# Side-chain preferences at a minibinder interface with a bacterial tautomerase

The surface covered by the binder on this bacterial tautomerase comprised the edge of a β-strand, a neighbouring helix and the hydrophobic groove between them. The 93-residue minibinder paired its own strand with that edge and laid helix 4 along the groove, with helix 2 at the rim. All structures and binding effects described here were computed, not measured.

Target sequence: MPIVTIKITGDEESPSTESKKQLISKITNVIGEVLHKNTHNLCVIIEEVPMDSYGIGGVTVRELRRRK

Starting binder: SKPEKLADRLADLFIKEYPDLVKKYAPNGPEDGKILKKALKAVLLKAILKEGMSEKELIKIQAVIMATALIAFAFMKIMGMSSEDVDVTVKDS

Folding the sequences together gives this model.
């Protein structure tokens, strides 16, 4: 059974509930069509990581966004 | 670099191998193609640099790579996220 985990930035960049519904639907279709799997029990997890808890190259995502 | 050139070539190959999926999931002209290719290259570079995968190994799992890239593409299009802001793991067992 495939399991899909997606980590994204949270806080100000958090998707709306409607966007999450749309994304989960598309992800389920991709898995079923591309991997030829029954998706009835497919587990899809969208994990939102706070910008202050997400580091890239030693810098938080919050700080990287400020540099723009 | 050698990893970047390999990722670029395989991204083009995989897009060519899945024309119906590209038409369905990335249908909006050259811009969708650019975003999808960027997603594919990011997935491939991670596999090459972090997992040490060879070209033969990448081709063997091309369906999983394509699925992973299409998922990242959806986040990039729907949410305007860059490829570095979305980490997708697909475990096929």
């Amino acid at each position: 059974m495939p399991i899909v985990t997606i980590k994204i930035t949270g806080d100000e960049e958090s998707p709306s509930t409607e966007s999450k519904k749309q994304l989960i639907s598309k992800i389920t279709n991709v898995i079923g069509e591309v991997l030829h799997k029954n998706t009835h029990n497919l587990c899809v997890i969208i994990e939102e990581v706070p910008m202050d808890s997400y580091g890239i190259g030693g810098v938080t995502v919050r700080e990287l966004r400020r540099r723009k | 670099s050698k990893p970047e050139k390999l990722a670029d070539r395989l991204a083009d190959l995989f897009i060519k191998e899945y024309p119906d999926l590209v038409k369905k999931y990335a249908p909006n002209g050259p811009e969708d193609g650019k975003i999808l290719k960027k997603a594919l290259k990011a997935v491939l570079l991670k596999a090459i640099l972090k997992e040490g995968m060879s070209e033969k190994e990448l081709i063997k799992i091309q369906a999983v790579i394509m699925a992973t890239a299409l998922i990242a593409f959806a986040f990039m299009k729907i949410m305007g996220m860059s490829s570095e802001d979305v980490d997708v793991t697909v475990k096929d067992s």

Each round was compared with the reference, the best design up to that point, and mutations were kept only when they scored above it. Mutated residues always belong to the binder, and their contact partners to the target.

## Helix 4 and the adjoining loop

Round 1 combined Val64Ala in helix 4, where valine grazed target Leu35, with Asp85Phe in the loop, where aspartate formed a salt bridge to Arg65. The pair scored below the starting design. Ala64 still grazed Leu35, while Phe85 lay against Ile56, Val61, Leu64 and Arg65, packing that may not have repaid the lost charge pair.

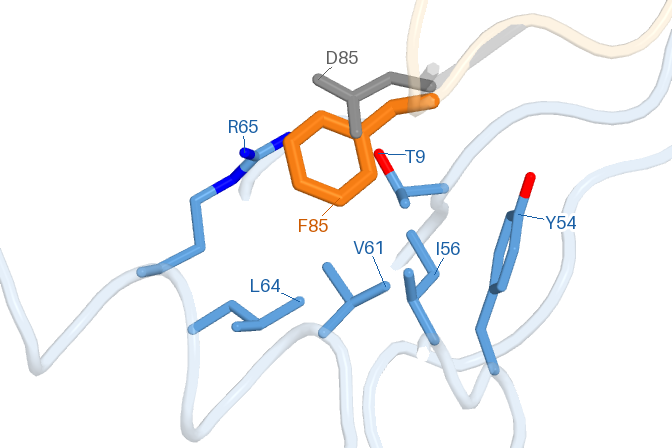
Asp85Phe near target Ile56, Val61, Leu64 and Arg65, with the old side chain gray, the new one orange and target residues blue. Each close-up shows one of several predicted models, with close polar atoms joined by dashes; only those that persist from model to model count as bonds in the text.

In round 2, Met81Phe and Asp85Tyr altered loop residues that met target Ile8 and Arg65, respectively. A predicted loss followed. Phe81 added Glu13, and Tyr85 covered the same patch as Phe85 while hydrogen-bonding to Arg65. Again, the missing salt bridge was a possible cause.

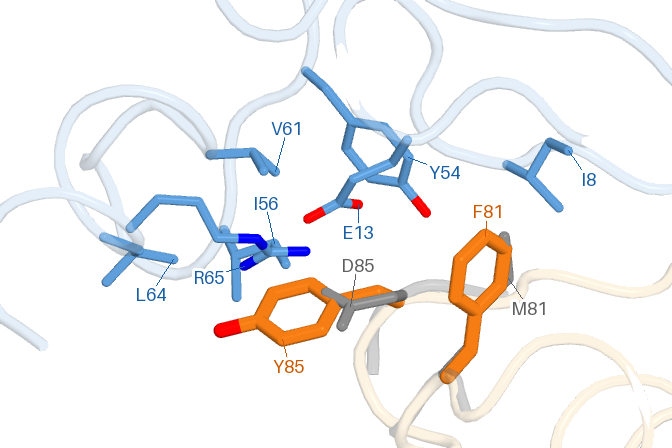
Asp85Tyr and Met81Phe with target Ile8, Glu13 and Arg65.

Round 3 introduced Phe75Glu and Ile78Asn into helix 4. Phe75 had contacted target Ile6, Ile8, Leu23, Ile27 and Ile46, and Ile78 had met Gln22, Leu23 and Lys26. The variant scored far below the reference and could not be placed reliably. Burying a charge and an amide in the groove was probably costly.

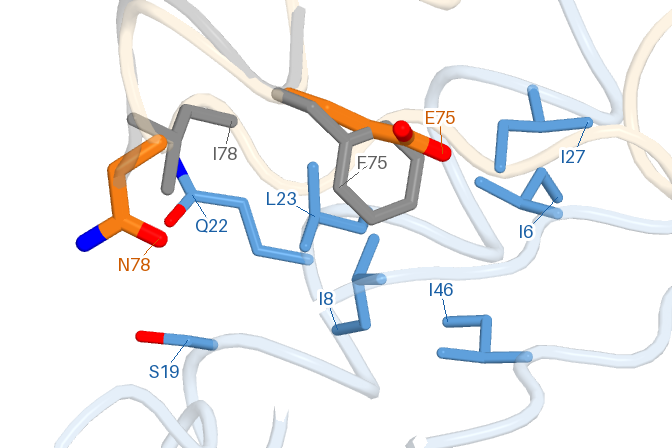
Phe75Glu and Ile78Asn, overlaid on the earlier pose, near target Ile6, Leu23 and Ile27.

Round 4 tested Met79Phe, at a helix 4 position resting on target Pro15. It brought a predicted loss. The ring reached Ser19 and Leu23 as well, so the contacts alone did not explain the result.

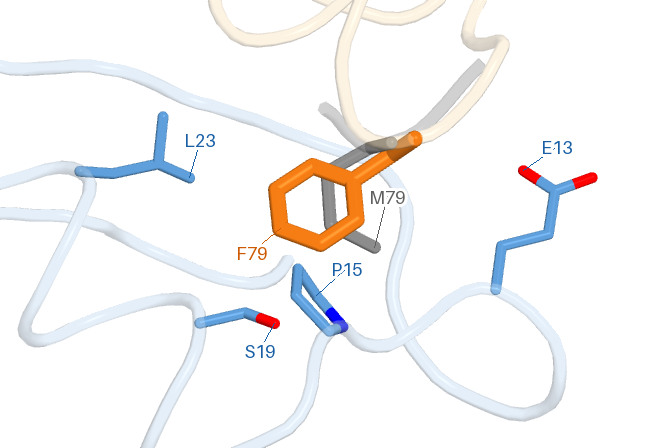
Met79Phe beside target Pro15, Ser19 and Leu23.

In round 5, Glu84Ile replaced a loop residue that only brushed target Tyr54. This scored above the starting design and became the reference. Ile84 took over from binder Met81 against target Ile8, and binder Ala74 and Ile78 gained contacts with the target helix. The benefit may have come from nonpolar packing or a shifted pose.

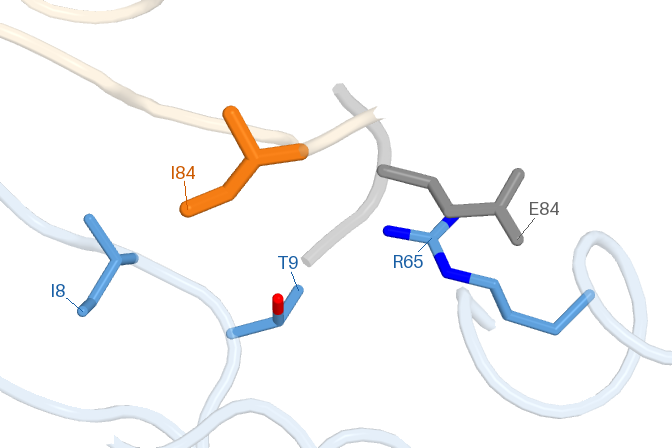
Glu84Ile near target Ile8, Thr9 and Arg65, with the old binder overlaid on the new pose.

Round 6 applied Met79Phe to this reference, whose methionine still met target Pro15. The predicted loss was large. Phe79 touched Pro15 and Leu23, while binder Met81 lost target Glu13. The ring may have competed for space with binder Phe75, one helical turn away.

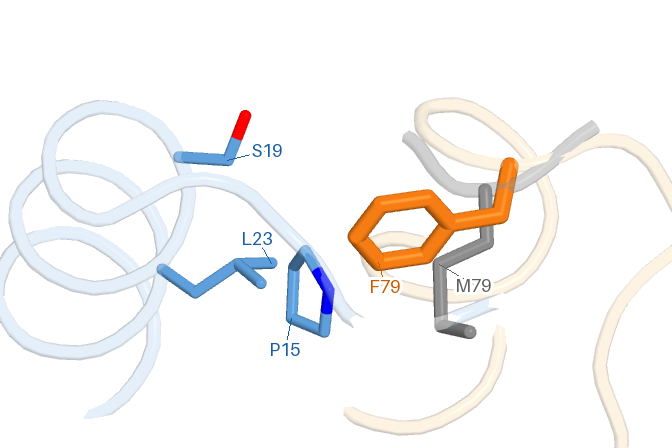
Met79Phe near target Pro15, Ser19 and Leu23, with the old binder overlaid on the new pose.

## The helix 2 rim and the groove's flanks

Round 7 paired Leu21Tyr in helix 2 with Ala74Leu in helix 4, at positions touching target Val34 and Lys26, respectively. The prediction was essentially unchanged. Tyr21 added a hydrogen bond to the Glu33 backbone and Leu74 stayed on Lys26, but contacts lost by binder Tyr25 and Ile84 perhaps offset any benefit.

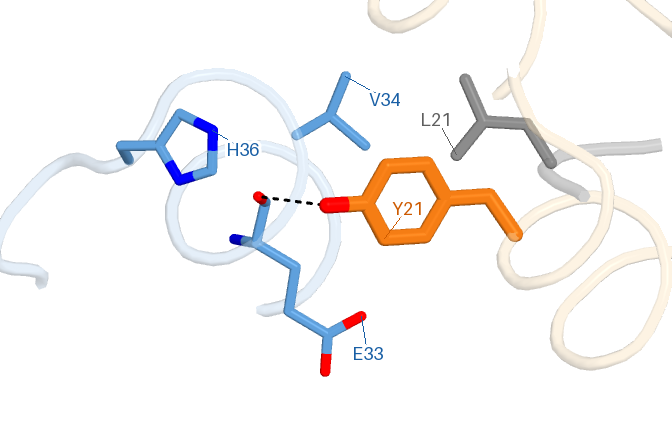
Leu21Tyr beside target Glu33, Val34 and His36.

Round 8 made Tyr25Arg in helix 2 and Val86Trp in the strand. Tyr25 had rested on target Val30 and hydrogen-bonded to Asn29 and Glu33, while Val86 had met Ile6 and Ile8. The design fell far below the reference, with no dependable binding geometry. Either lost rim contacts or tryptophan's bulk could have been responsible.

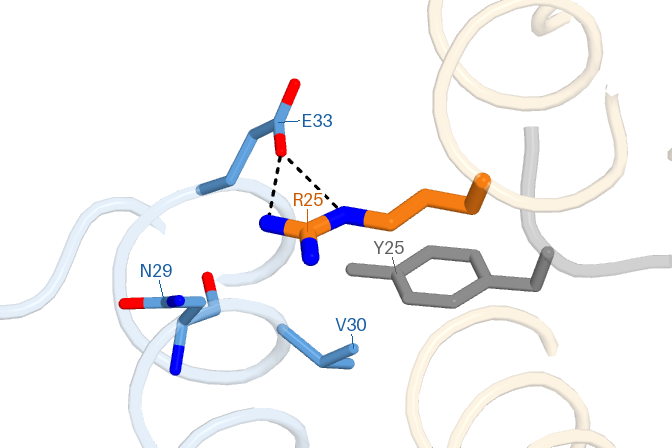
Tyr25Arg with target Asn29, Val30 and Glu33.

Round 9 combined Met79Phe with the loop mutations Ser83Pro and Asp85Phe. Met79 had touched target Pro15, Ser83 had grazed Lys68, and Asp85 had met Tyr54, Ile56 and Arg65. A large predicted loss resulted. Phe79 added Ser19, Pro83 met Ile6, and binder residues 84 and 85 formed backbone bonds with target Lys7. This suggested a slipped strand pairing, accompanied by loss of the Arg65 salt bridge and some groove packing.

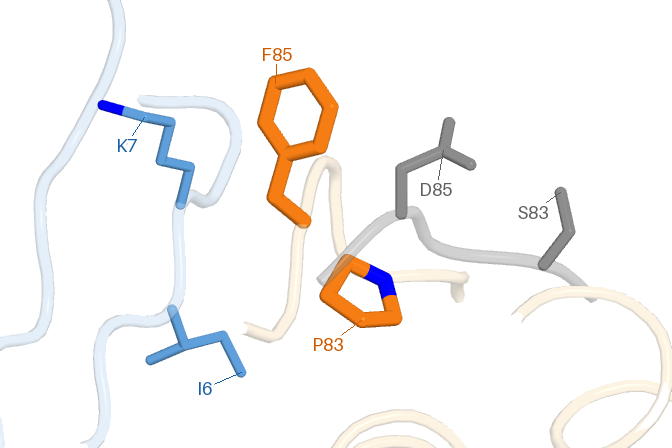
Asp85Phe and Ser83Pro near target Ile6 and Lys7, with the old binder overlaid on the new pose.

## The paired strand and surrounding contacts

In round 10, Val88Tyr changed a strand residue lying against target Ile6. It scored below the reference. Tyr88 met Val4 instead, and binder Asp85 lost its salt bridge, suggesting that the larger ring disturbed the strand's fit.

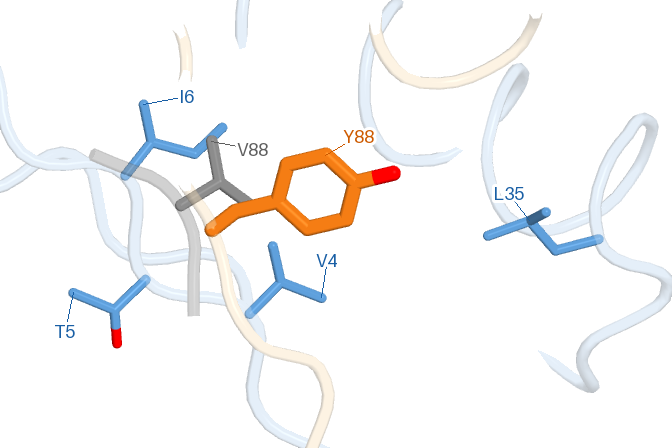
Val88Tyr among target Val4, Thr5, Ile6 and Leu35.

Round 11 tested Lys46Leu in helix 3, where lysine hydrogen-bonded to target Tyr54. The outcome was a predicted loss. Leucine, unable to make that bond, found no lasting partner, and binder Ile71, Met81 and Ile84 each lost a contact. The lysine may have steadied the pose.

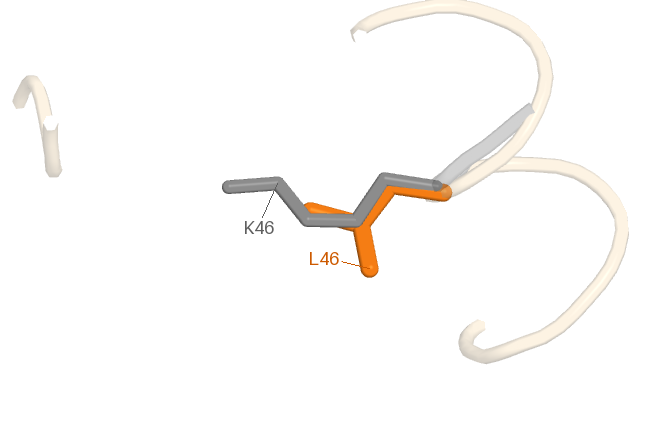
Lys46Leu, with the old binder overlaid on the new pose and no target residue near enough to draw.

Round 12 joined Ile71Met in helix 4 with Val88Leu. Both original residues had touched target Ile6, and Ile71 also met Ile27 and Val30. The variant scored far below the reference. Leu88 kept Ile6, but Met71 exchanged it for Ile31, and binder Phe75 lost target Ile6, Ile27 and Ile46. Compact β-branched side chains probably fitted better at one or both positions.

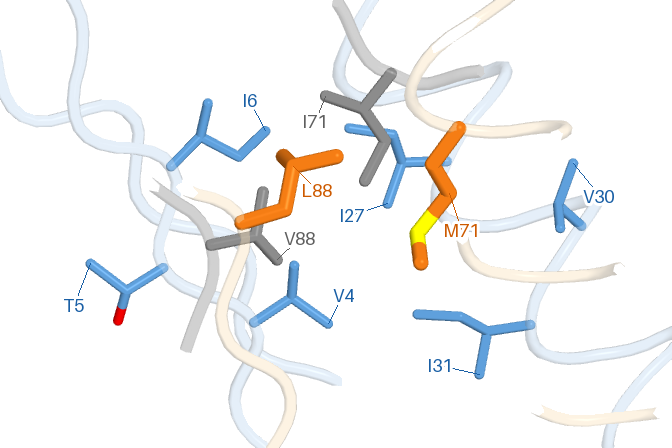
Ile71Met and Val88Leu with target Ile6, Ile27, Val30 and Ile31.

In round 13, Lys24Asn replaced the helix 2 lysine salt-bridged to target Glu33. The design scored about level with the reference. Asn24 hydrogen-bonded to the same glutamate, so a neutral polar partner apparently sufficed.

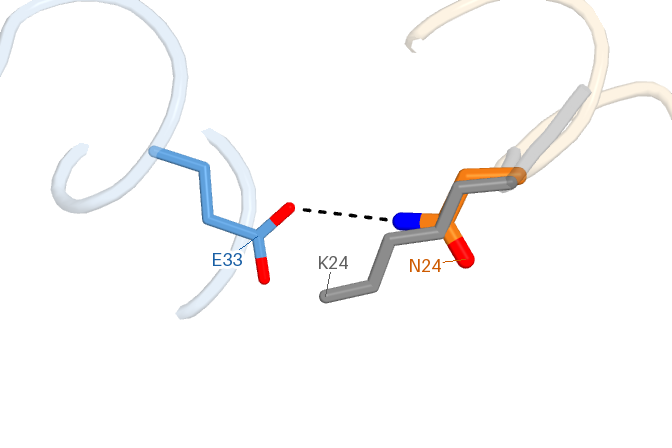
Lys24Asn beside target Glu33.

Round 14 made Asp87Asn, at a strand position whose backbone paired with target Lys7. A loss was predicted. The backbone bond survived, although binder Ile71 and Ile84 lost target Ile6 and Ile8, respectively. These indirect changes offered no clear chemical explanation.

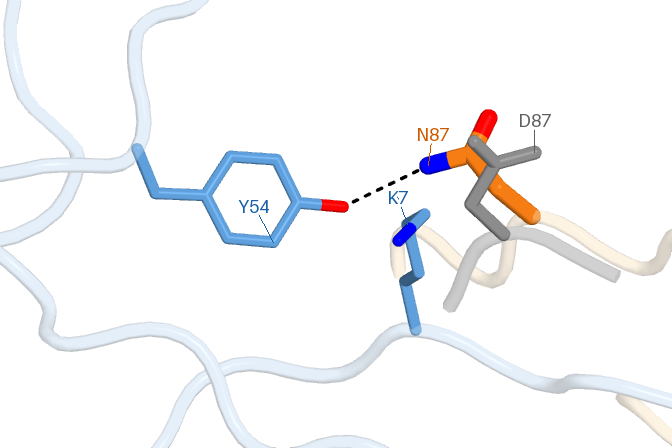
Asp87Asn near target Lys7 and Tyr54.

## The groove and the entry to the strand

Round 15 combined Val64His, Ala74Leu and Phe75Thr. Val64 had grazed target Leu35, Ala74 had touched Lys26, and Phe75 had spanned the groove. The variant scored above the reference and replaced it. His64 and Leu74 kept their predecessors' partners, while Thr75 retained only Ile6 and Leu23. However, binder Ile71 gained target Val4 and Ile31, and binder Met79 gained Lys20. The smaller threonine may have let the helix settle, although no mutation could be credited individually.

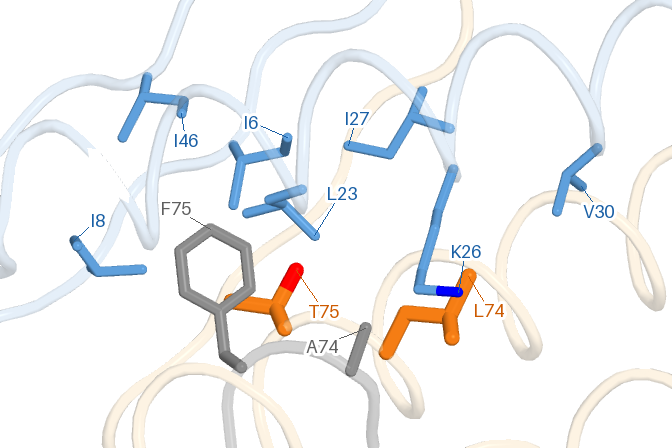
Phe75Thr and Ala74Leu among target Ile6, Leu23, Lys26 and Ile27.

Round 16 paired Met79Phe with Ile84Glu. Met79 by then touched target Pro15, Lys20 and Leu23, whereas Ile84 only skimmed Tyr54, Ile56 and Val61. The result was a predicted gain, and both mutations were kept. Phe79 added Ile8, Ser19 and Ile46, while the restored Glu84 merely brushed Arg65. Binder Phe75 had formerly covered target Ile8 and Ile46, so the new ring plausibly filled vacated space, though its effect was not isolated.

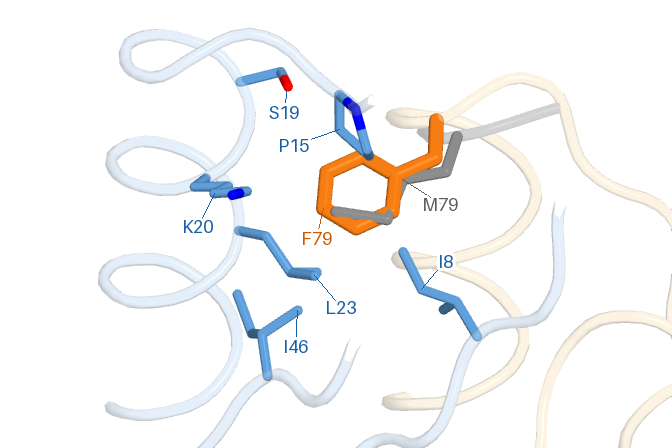
Met79Phe among target Ile8, Pro15, Ser19, Lys20, Leu23 and Ile46.

Round 17 introduced Asp85Glu, Val86Glu and Asp87Met. Asp85 had bonded to target Arg65 and the Thr9 backbone, Val86 had lightly touched Ile6 through Ile8, and Asp87 had paired with Lys7. The outcome was neutral, and the reference stood. Glu85 preserved the salt bridge, Glu86 made little contact and Met87 kept the backbone bond, which probably explained the tolerance.

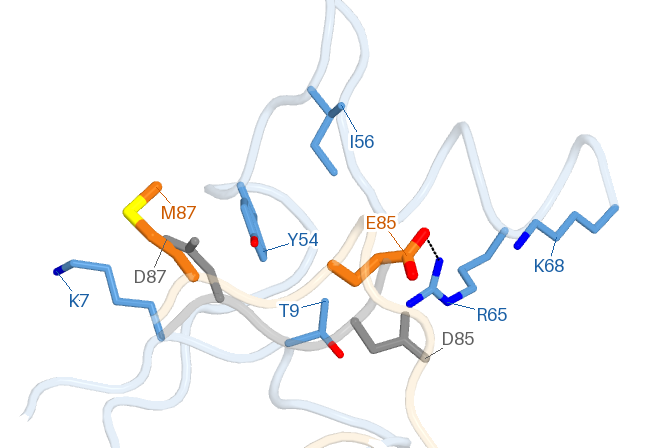
Asp85Glu and Asp87Met near target Lys7, Thr9, Tyr54 and Arg65.

Round 18 tested Asp87Glu at the position paired with target Lys7. Neither gain nor loss was evident. Glu87 retained the bond, consistent with a contact made through the main chain.

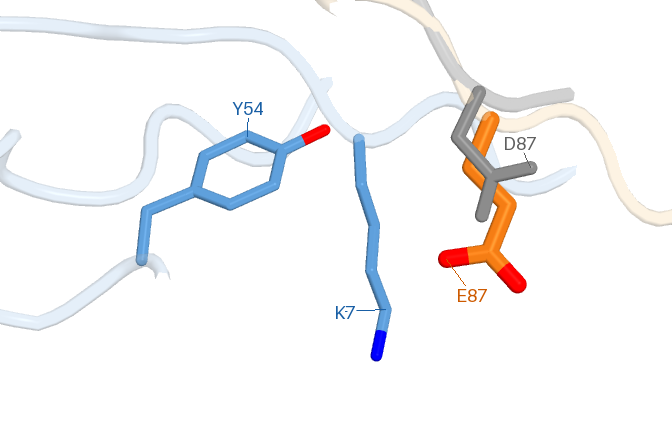
Asp87Glu beside target Lys7 and Tyr54.

## The interface as a whole

The best design came from round 16. It differed from the start by Val64His, Ala74Leu, Phe75Thr and Met79Phe, scored far above it, and had a confidently predicted interface.

Final binder: SKPEKLADRLADLFIKEYPDLVKKYAPNGPEDGKILKKALKAVLLKAILKEGMSEKELIKIQAHIMATALIAFLTMKIFGMSSEDVDVTVKDS

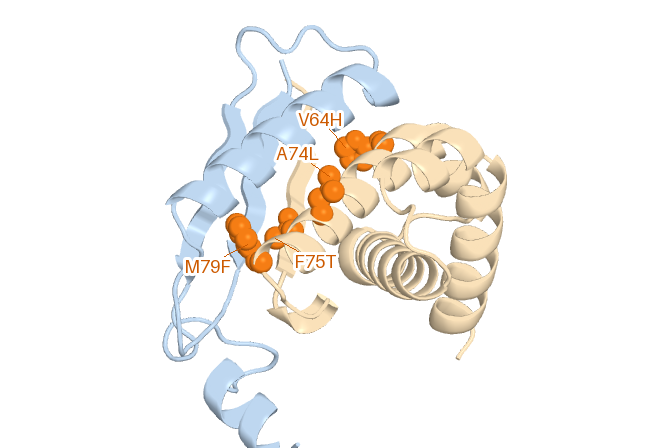
The final complex, with the target pale blue, the binder pale orange and side chains differing from the start as orange spheres.

The predictions favored a largely nonpolar helix face in the groove, carried by binder Ile71, Ile78 and one aromatic ring at position 75 or 79. The best arrangement placed Phe79 beside the small Thr75, whereas every design with phenylalanine at both scored below its reference. Alongside the groove, the favored binder paired its backbone with target Ile3, Thr5 and Lys7 and kept a compact Val88. At the margins, it retained an acid at 85 for target Arg65, Lys46 as a possible partner for target Tyr54, and Tyr25 with a hydrogen-bond donor at 24 for target Glu33.

The predictions disfavored larger residues at binder position 88 and asparagine at 87. Aromatics at 85, Met71, Glu75 with Asn78, and Arg25 with Trp86 also appeared best avoided, although these were tested only in combinations. Overall, side chains that fitted together in the groove were favored over those that simply added contacts.